The target was a DUF5615 domain-containing protein.

Target sequence: MKLLLDECIDRKLTKEFVGYEIKTVPQMGWAGTKNGKLLALVEQEFDVFITVDRNLSFQQNLSQFNIAVVVLQASSNRLIDLKPLVPKILDILSTLVKGQAVVVSLE

Starting nanobody (VHH), numbered sequentially along the chain: QLQLVESGGGLVQAGGSMRLSCAASGSFIDANAGWHRQAPGKQRELVAAIGGDKKQYDDSVKGRFTISRDNTKNTVYLQMNSLKVEDTAVYYCARLVQRRGVSLYWGQGTQVTVSS

Predicted complex (target, then binder):
């Protein structure tokens, strides 16, 4: 299972995914690529795309992409506010379905 | 509290069929549901998952197993056909609920034994 972290998320969050293969959009050379084109690149090499873009499912028909999307929802997009979400992400990875988005929040 | 009740397991001959059911108490509609299995001495592994109209299967069960759900009964099913001895495991229902954050709920497990 390969995970990709969106460029708008602090790359230090990758340290919380111990034992997982995780990369970032900039590490792949895809920084600045817009949503539809990005998802087409991501589905070729990754299983899960992790983002803070809450509008992605409204802007894109995710059912046409072979990628599971996790949307992080916290009080802010700062590292300290996103870190507590990672245990919840790890718990649900095995039950994600490609072509769908799941919102992960604390509340 | 969401409670999951699995049923339908037991002993079946190789080549046979079996249907597992996972009923949830309450009236919540889950975002995703799945079936996992754990064979003796192995880690729990995904068998099948369903979310919306999308389904996903482990390669070892593709073409033999079908996941489905009936939202009017709040129940998730796993139809298992052409069963093999290597399908012998405890099968666990998993339900992903996005009410007050995200929570993954597990059933107690049901034994499936496939004899040769």
């Amino acid at each position: 299972m390969k995970l990709l972290l969106d460029e708008c998320i602090d790359r230090k969050l990758t340290k919380e995914f111990v034992g997982y293969e995780i990369k970032t959009v900039p590490q792949m050379g895809w920084a600045g690529t817009k949503n539809g084109k990005l998802l087409a690149l991501v589905e070729q090499e990754f299983d899960v795309f992790i983002t803070v873009d809450r509008n992605l499912s409204f802007q894109q028909n995710l059912s046409q992409f072979n990628i599971a999307v996790v949307v992080l929802q916290a009080s802010s997009n700062r590292l300290i506010d996103l870190k507590p979400l990672v245990p919840k992400i790890l718990d649900i990875l095995s039950t994600l379905v490609k072509g769908q988005a799941v919102v992960v929040s604390l509340e | 509290q969401l409670q999951l009740v699995e049923s339908g397991g037991g002993l079946v001959q190789a080549g046979g069929s079996m249907r597992l059911s996972c009923a949830a108490s309450g009236s919540f509609i889950d975002a995703n549901a799945g079936w996992h299995r754990q064979a003796p001495g192995k880690q729990r592994e995904l068998v099948a998952a369903i979310g919306g109209d999308k389904k996903q299967y482990d390669d070892s069960v593709k073409g033999r197993f079908t996941i489905s759900r009936d939202n009017t009964k709040n129940t998730v099913y796993l139809q298992m056909n052409s069963l093999k001895v290597e399908d012998t495991a405890v099968y666990y229902c998993a339900r992903l609920v996005q009410r007050r954050g995200v929570s993954l709920y597990w059933g107690q497990g049901t034994q499936v034994t496939v004899s040769s």

Nothing was measured at the bench; all structures and outcomes here are computed predictions.

## Mutant 1: G51N+G52D

For binding to the target, G51N+G52D was predicted to be highly detrimental. In the binder's CDR2, G51 had grazed target V97 and Q100, and G52 had grazed Q100. The mutant could not be placed confidently on the target. This stretch may need the small size or backbone freedom of glycine at one or both positions. The starting design remained the parent sequence.

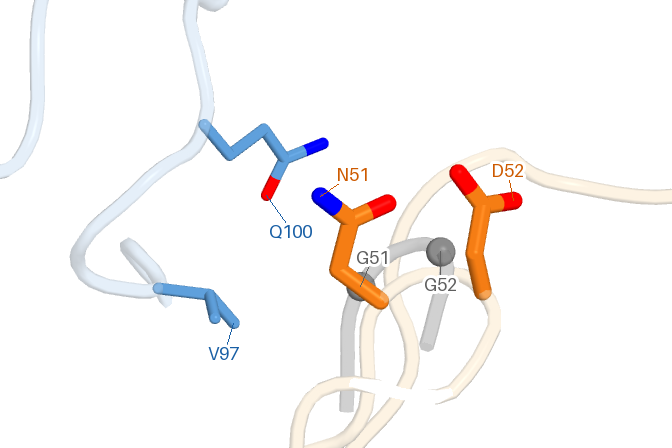
G51N+G52D beside target V97 and Q100, with old side chains in gray, new ones in orange and target residues in blue. Throughout, dashed lines are the polar contacts of just the one model drawn; the text counts only contacts that most of the models share.

## Mutant 2: Q56W+R100D

The Q56W+R100D variant lost much of its predicted affinity. Binder Q56 (CDR2) had hydrogen-bonded to the backbone of target K98, and R100 (CDR3) had rested against target E107. No reliable pose remained. Either a bulky indole at 56 or an acid facing the target's glutamate could have been responsible, and neither substitution was kept.

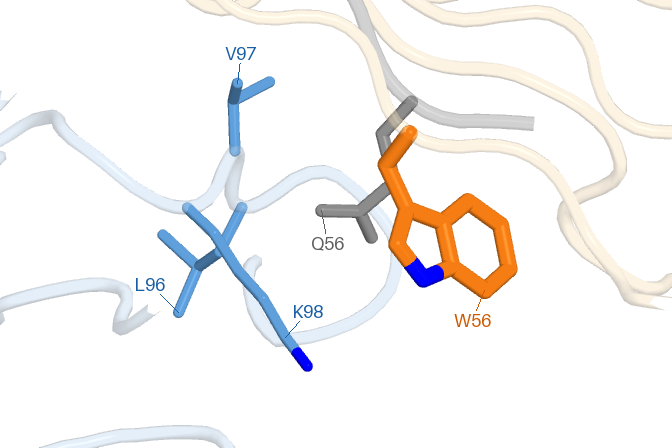
Q56W with target L96, V97 and K98.

## Mutant 3: K54T+Q56Y

Owing to K54T+Q56Y, the modelled complex weakened sharply. Both CDR2 residues had hydrogen-bonded to the target backbone, K54 at S63 and Q56 at K98, whereas the mutant had no convincing placement. Threonine may have been too short to reach, or tyrosine too bulky to fit. The pair was dropped.

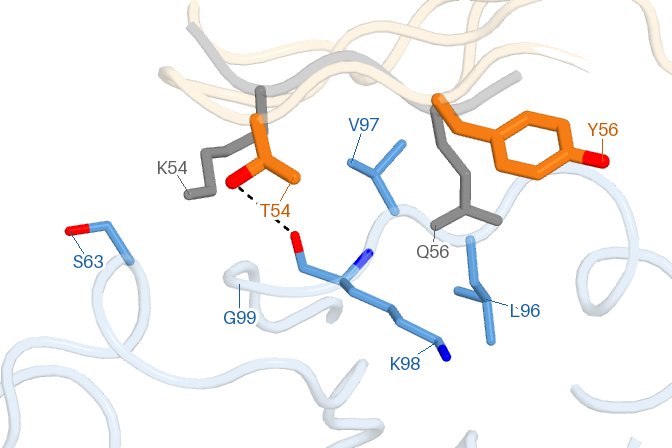
K54T+Q56Y with target S63 and L96 through G99.

## Mutant 4: A31D+K54N

With A31D+K54N applied, predicted binding stayed about flat. In CDR1, A31 had lightly touched target Q100, while D31 found no steady partner. Binder N54 hydrogen-bonded to the backbone of target K98 in place of S63, an exchange that may have balanced out. The parent sequence was unchanged.

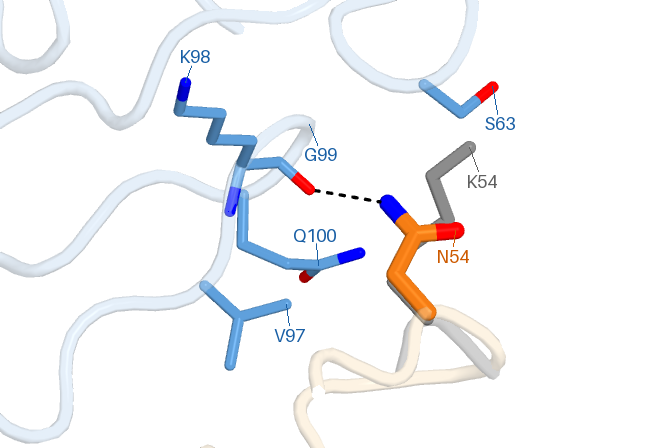
K54N with target S63 and V97 through Q100.

## Mutant 5: V102P+L104I

V102P+L104I was computed to be very harmful to binding. In CDR3, binder V102 had packed against target K88, I92 and V104 and made a backbone hydrogen bond to K88, while binder L104 had rested on target T95. The mutant gave no trustworthy pose and was discarded. Proline restricts the backbone and lacks an amide hydrogen, so it may have distorted the loop.

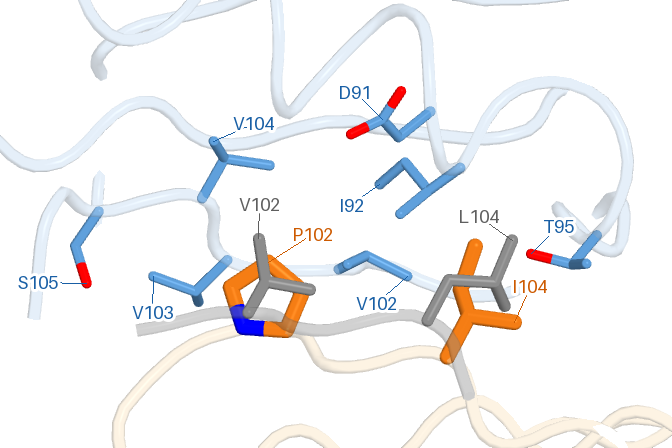
V102P+L104I with target D91, I92, T95 and V102 through S105.

## Mutant 6: Q56D+R100N

The Q56D+R100N variant roughly kept its predicted affinity. Binder D56 preserved the hydrogen bond to the target K98 backbone and packed against V97 and K98. Binder N100 only skimmed target K88, L106 and E107, where arginine had leaned on E107. A compact polar residue thus seemed acceptable at 56, but the parent sequence was retained.

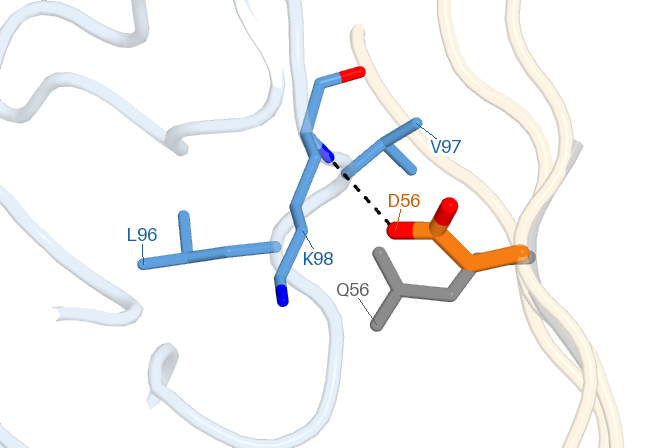
Q56D with target L96, V97 and K98.

## Mutant 7: G34Q+A49R

With G34Q+A49R, the predicted complex became far weaker. Binder G34 (CDR1) had been in slight contact with target T95, and A49 (CDR2) with target T95, L96 and V97. No dependable pose was found, perhaps because these small residues sat where long side chains had no room. Both substitutions were dropped.

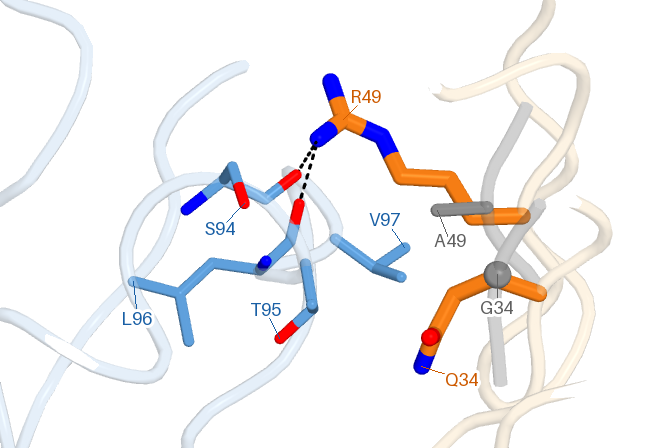
G34Q+A49R with target S94 through V97.

## Mutant 8: R100Y+G101R

When R100Y+G101R was applied, computed binding went down steeply. In CDR3, R100 had packed against target E107, and G101 had brushed target S105, L106 and E107. The mutant's placement was uncertain, so crowding by the new arginine or a poor fit of the tyrosine ring could only be suspected. The parent sequence stood.

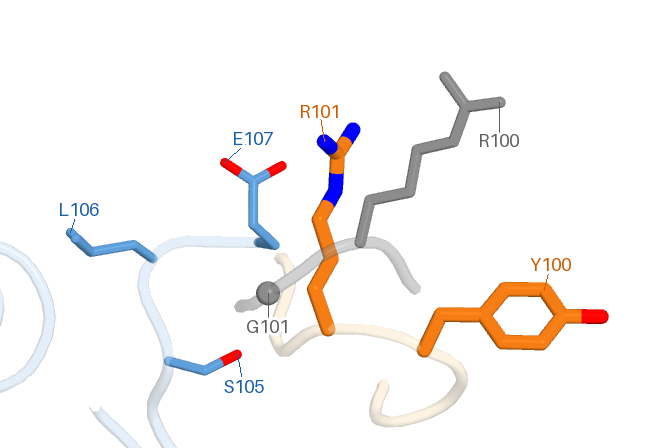
R100Y+G101R with target S105, L106 and E107.

## Mutant 9: G52D+L96H

For predicted binding, G52D+L96H was severely detrimental. Binder L96 (CDR3) had made hydrophobic contact with target I92 and V102, and binder G52 had grazed target Q100. The mutant had no credible pose and was set aside. A polar imidazole plausibly suited that aliphatic patch poorly, although G52D, shared with mutant 1, could also have been the cause.

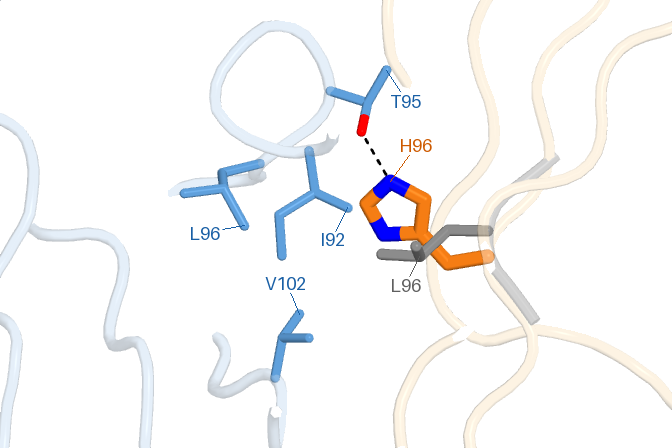
Binder L96H with target I92, T95, L96 and V102.

## Mutant 10: Q56K+L104I

The Q56K+L104I variant gained predicted affinity. Binder K56 hydrogen-bonded to the backbone of target S94 and L96 instead of K98, as suits a flexible side chain whose amine can donate to carbonyls. Binder I104 gave up leucine's packing on target T95 and only brushed D91 and I92.

Contacts also shifted elsewhere. Framework L46 now packed against target S94, binder A49 against T95, and binder K54 against V97. Binder Q98 lost its packing on target V102, and binder V102 its packing and hydrogen bond with target K88. Neither substitution was tested alone, but tolerance of L104I here pointed to proline as the likelier problem in mutant 5. This mutant became the parent sequence.

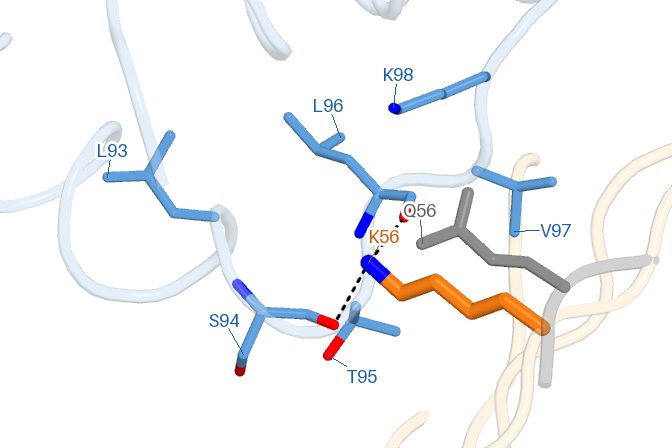
Q56K with target L93 through K98.

## Mutant 11: G52S+S103V

Owing to G52S+S103V, the modelled complex weakened greatly. Binder G52 had only grazed target Q100, and binder S103 (CDR3) had no steady partner, so contacts did not explain why no reliable pose remained. Every mutant replacing G52 had fared badly, hinting at a conformational need for glycine, though each carried a second substitution. The pair was not kept.

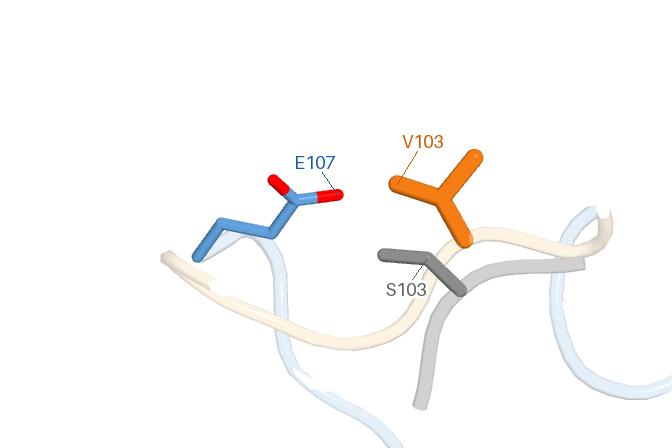
S103V with target E107, the mutant laid onto the parent's pose.

## Mutant 12: K54R+G101S

With K54R+G101S applied, predicted binding went up. Binder R54 kept lysine's hydrogen bond to the target S63 backbone and its packing on V97, and added hydrogen bonds to the F65 backbone and to N66. A guanidinium group can serve several acceptors in such a loop.

Binder G101 had only skimmed target V103 and S105, whereas S101 packed against target V104 and S105 and hydrogen-bonded to the S105 backbone. Binder V102 also gained packing on target V102. Either substitution or both may have helped, and both entered the parent sequence.

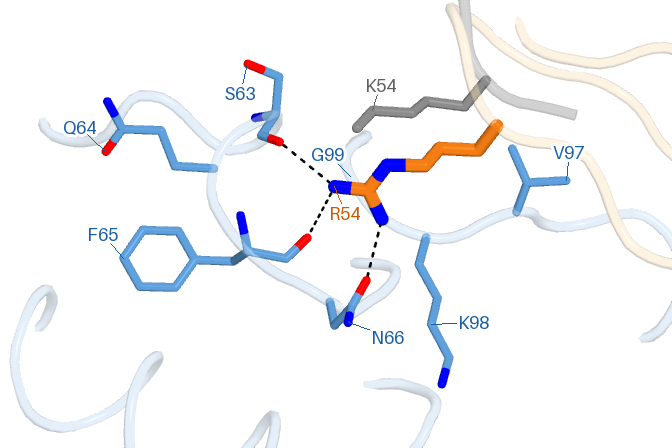
K54R with target S63 through N66 and V97 through G99.

## Mutant 13: F28V+N32A

For binding to the target, F28V+N32A was predicted to be beneficial. In CDR1, position 28 had no steady target contact before or after. Binder A32 lost asparagine's hydrogen bond to the target T95 backbone and lightly touched T95, V97 and Q100. Elsewhere, binder L96 gained packing on target L96, while binder R54 lost its packing on target V97.

The contacts did not clearly explain the gain, though a trimmer CDR1 may have let neighboring residues settle closer. Both substitutions were carried into the parent sequence.

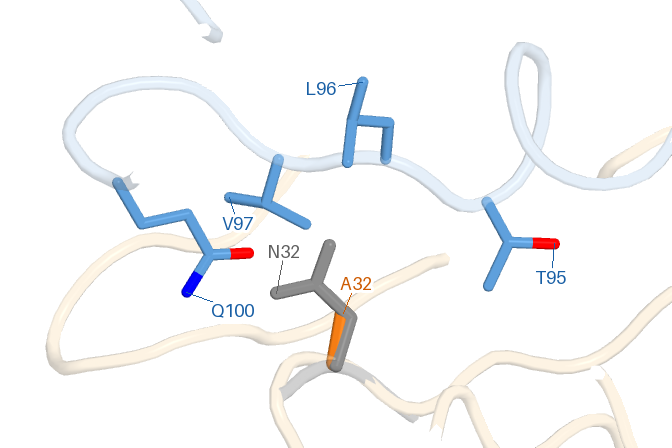
N32A with target T95, L96, V97 and Q100.

## Mutant 14: R54Q+R100Y

The R54Q+R100Y variant lost predicted affinity. Binder Q54 rested on target V97 but lacked arginine's hydrogen bonds to S63, F65 and N66 and its packing on K98. Binder Y100 traded packing on target E107 for glancing contact with V103, S105 and E107. The missing hydrogen bonds were a plausible cause, though not an isolated one. The parent sequence was retained.

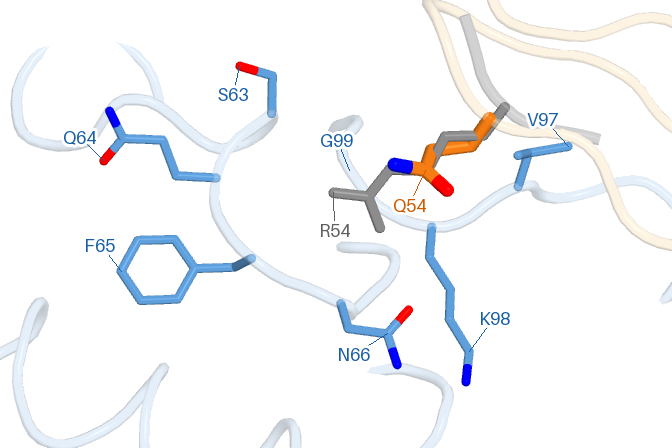
R54Q with target S63 through N66 and V97 through G99.

## Mutant 15: G34D+L96R

As a result of G34D+L96R, the computed complex weakened drastically. Binder L96 had nestled against target I92, T95 and L96, with binder G34 just reaching T95. The mutant could not be placed with confidence and was discarded. Burying a larger, charged side chain at either position was probably costly.

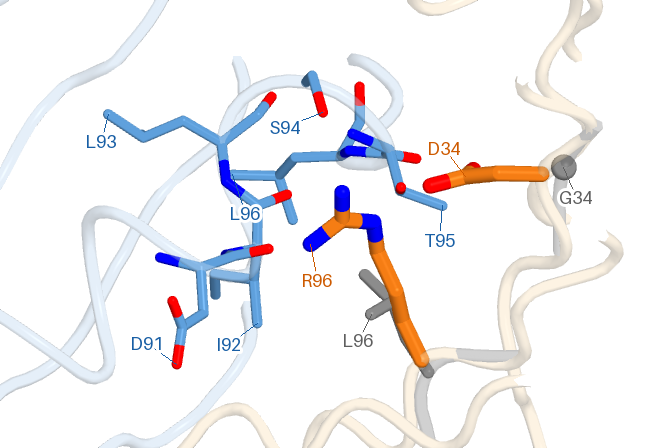
G34D+L96R with target D91 through L96, the mutant laid onto the parent's pose.

## Mutant 16: L96S+R100Q

When L96S+R100Q was applied, predicted binding fell a long way. Binder S96 kept only a faint contact with target T95, and binder Q100 skimmed target V103 and S105 instead of packing on E107. Binder I104 gained packing on target I92, but framework H36 lost its hydrogen bond to target T95, and binder K56 its bond to the target S94 backbone. Serine was probably too small and polar to stand in for leucine. Neither substitution was kept.

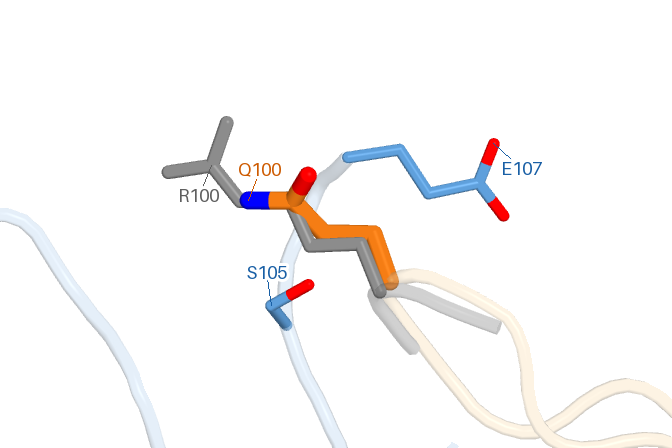
R100Q with target S105 and E107.

## Mutant 17: I50P+R54S

I50P+R54S was strongly detrimental to modelled binding. In CDR2, I50 had grazed target V97, and P50 grazed target L96 and V97. Binder S54 had no steady contact in place of arginine's network. Hydrogen bonds from binder A31, H36 and K56 to target Q100, T95 and S94, respectively, also disappeared. Serine's short reach, a proline-distorted backbone or both may have loosened the interface. The pair was dropped.

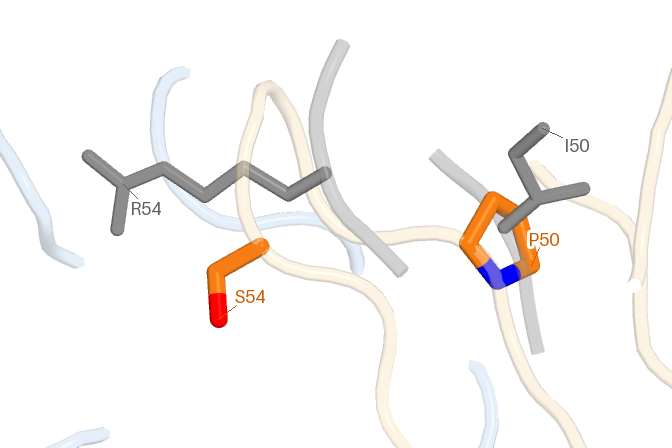
I50P+R54S with the parent laid onto the mutant's pose, where no target residue is close enough to be drawn.

## Mutant 18: R54Y+S101I

The R54Y+S101I variant lost a great deal of predicted affinity. Binder Y54 left arginine's partners to pack against and hydrogen-bond with target N55. Binder I101 lost serine's hold on target V104 and S105 and merely brushed target A101. The binder A31 hydrogen bond to target Q100 and the packing of binder V102 on target I92 also vanished. The new partners suggested that the binder had shifted, possibly to accommodate either side chain. The parent sequence stood.

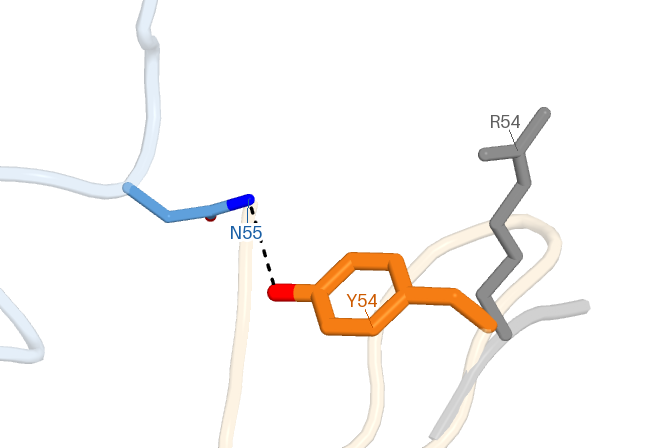
R54Y with target N55, the parent laid onto the mutant's pose.

## Final design

The best design was mutant 13, which carried F28V+N32A+K54R+Q56K+G101S+L104I. It was predicted to bind far better than the starting nanobody, with a confidently modelled interface.

Final sequence: QLQLVESGGGLVQAGGSMRLSCAASGSVIDAAAGWHRQAPGKQRELVAAIGGDRKKYDDSVKGRFTISRDNTKNTVYLQMNSLKVEDTAVYYCARLVQRRSVSIYWGQGTQVTVSS

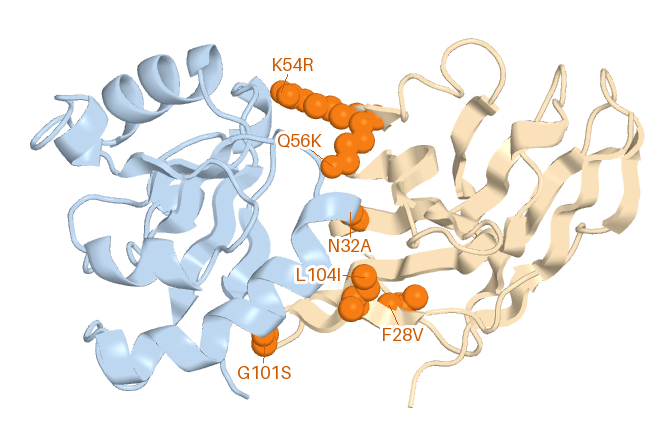
The whole final complex, with the target in pale blue, the binder in pale orange and side chains that differ from the start as orange spheres.

The predictions favored aliphatic side chains against the target's I92 to L96 segment. Binder L96 covered target I92, T95 and L96, binder V102 met target I92 and V102, and binder L46 and A49 rested on S94 and T95, respectively.

Around this patch they favored hydrogen bonds, largely to the target backbone. Long, basic donors suited CDR2, where R54 reached target S63, F65 and N66, and K56 reached target S94 and L96. In CDR3, a small hydroxyl residue at 101 suited target S105, while Q98 and the backbone of binder V102 bonded to target V103. Binder H36 and the A31 backbone added bonds to target T95 and Q100, respectively. Binder R100 lay against target E107, although asparagine was tolerated there alongside Q56D.

Because substitutions always came in pairs, lessons for single positions remained inferences. On that basis, the predictions favored keeping binder positions 32, 34, 49, 51 and 52 small, with glycine at 34, 51 and 52. They argued against polar or charged residues at 96, aromatic rings at 54, 56 or 100, bulky side chains at 101, and proline at 50 or 102.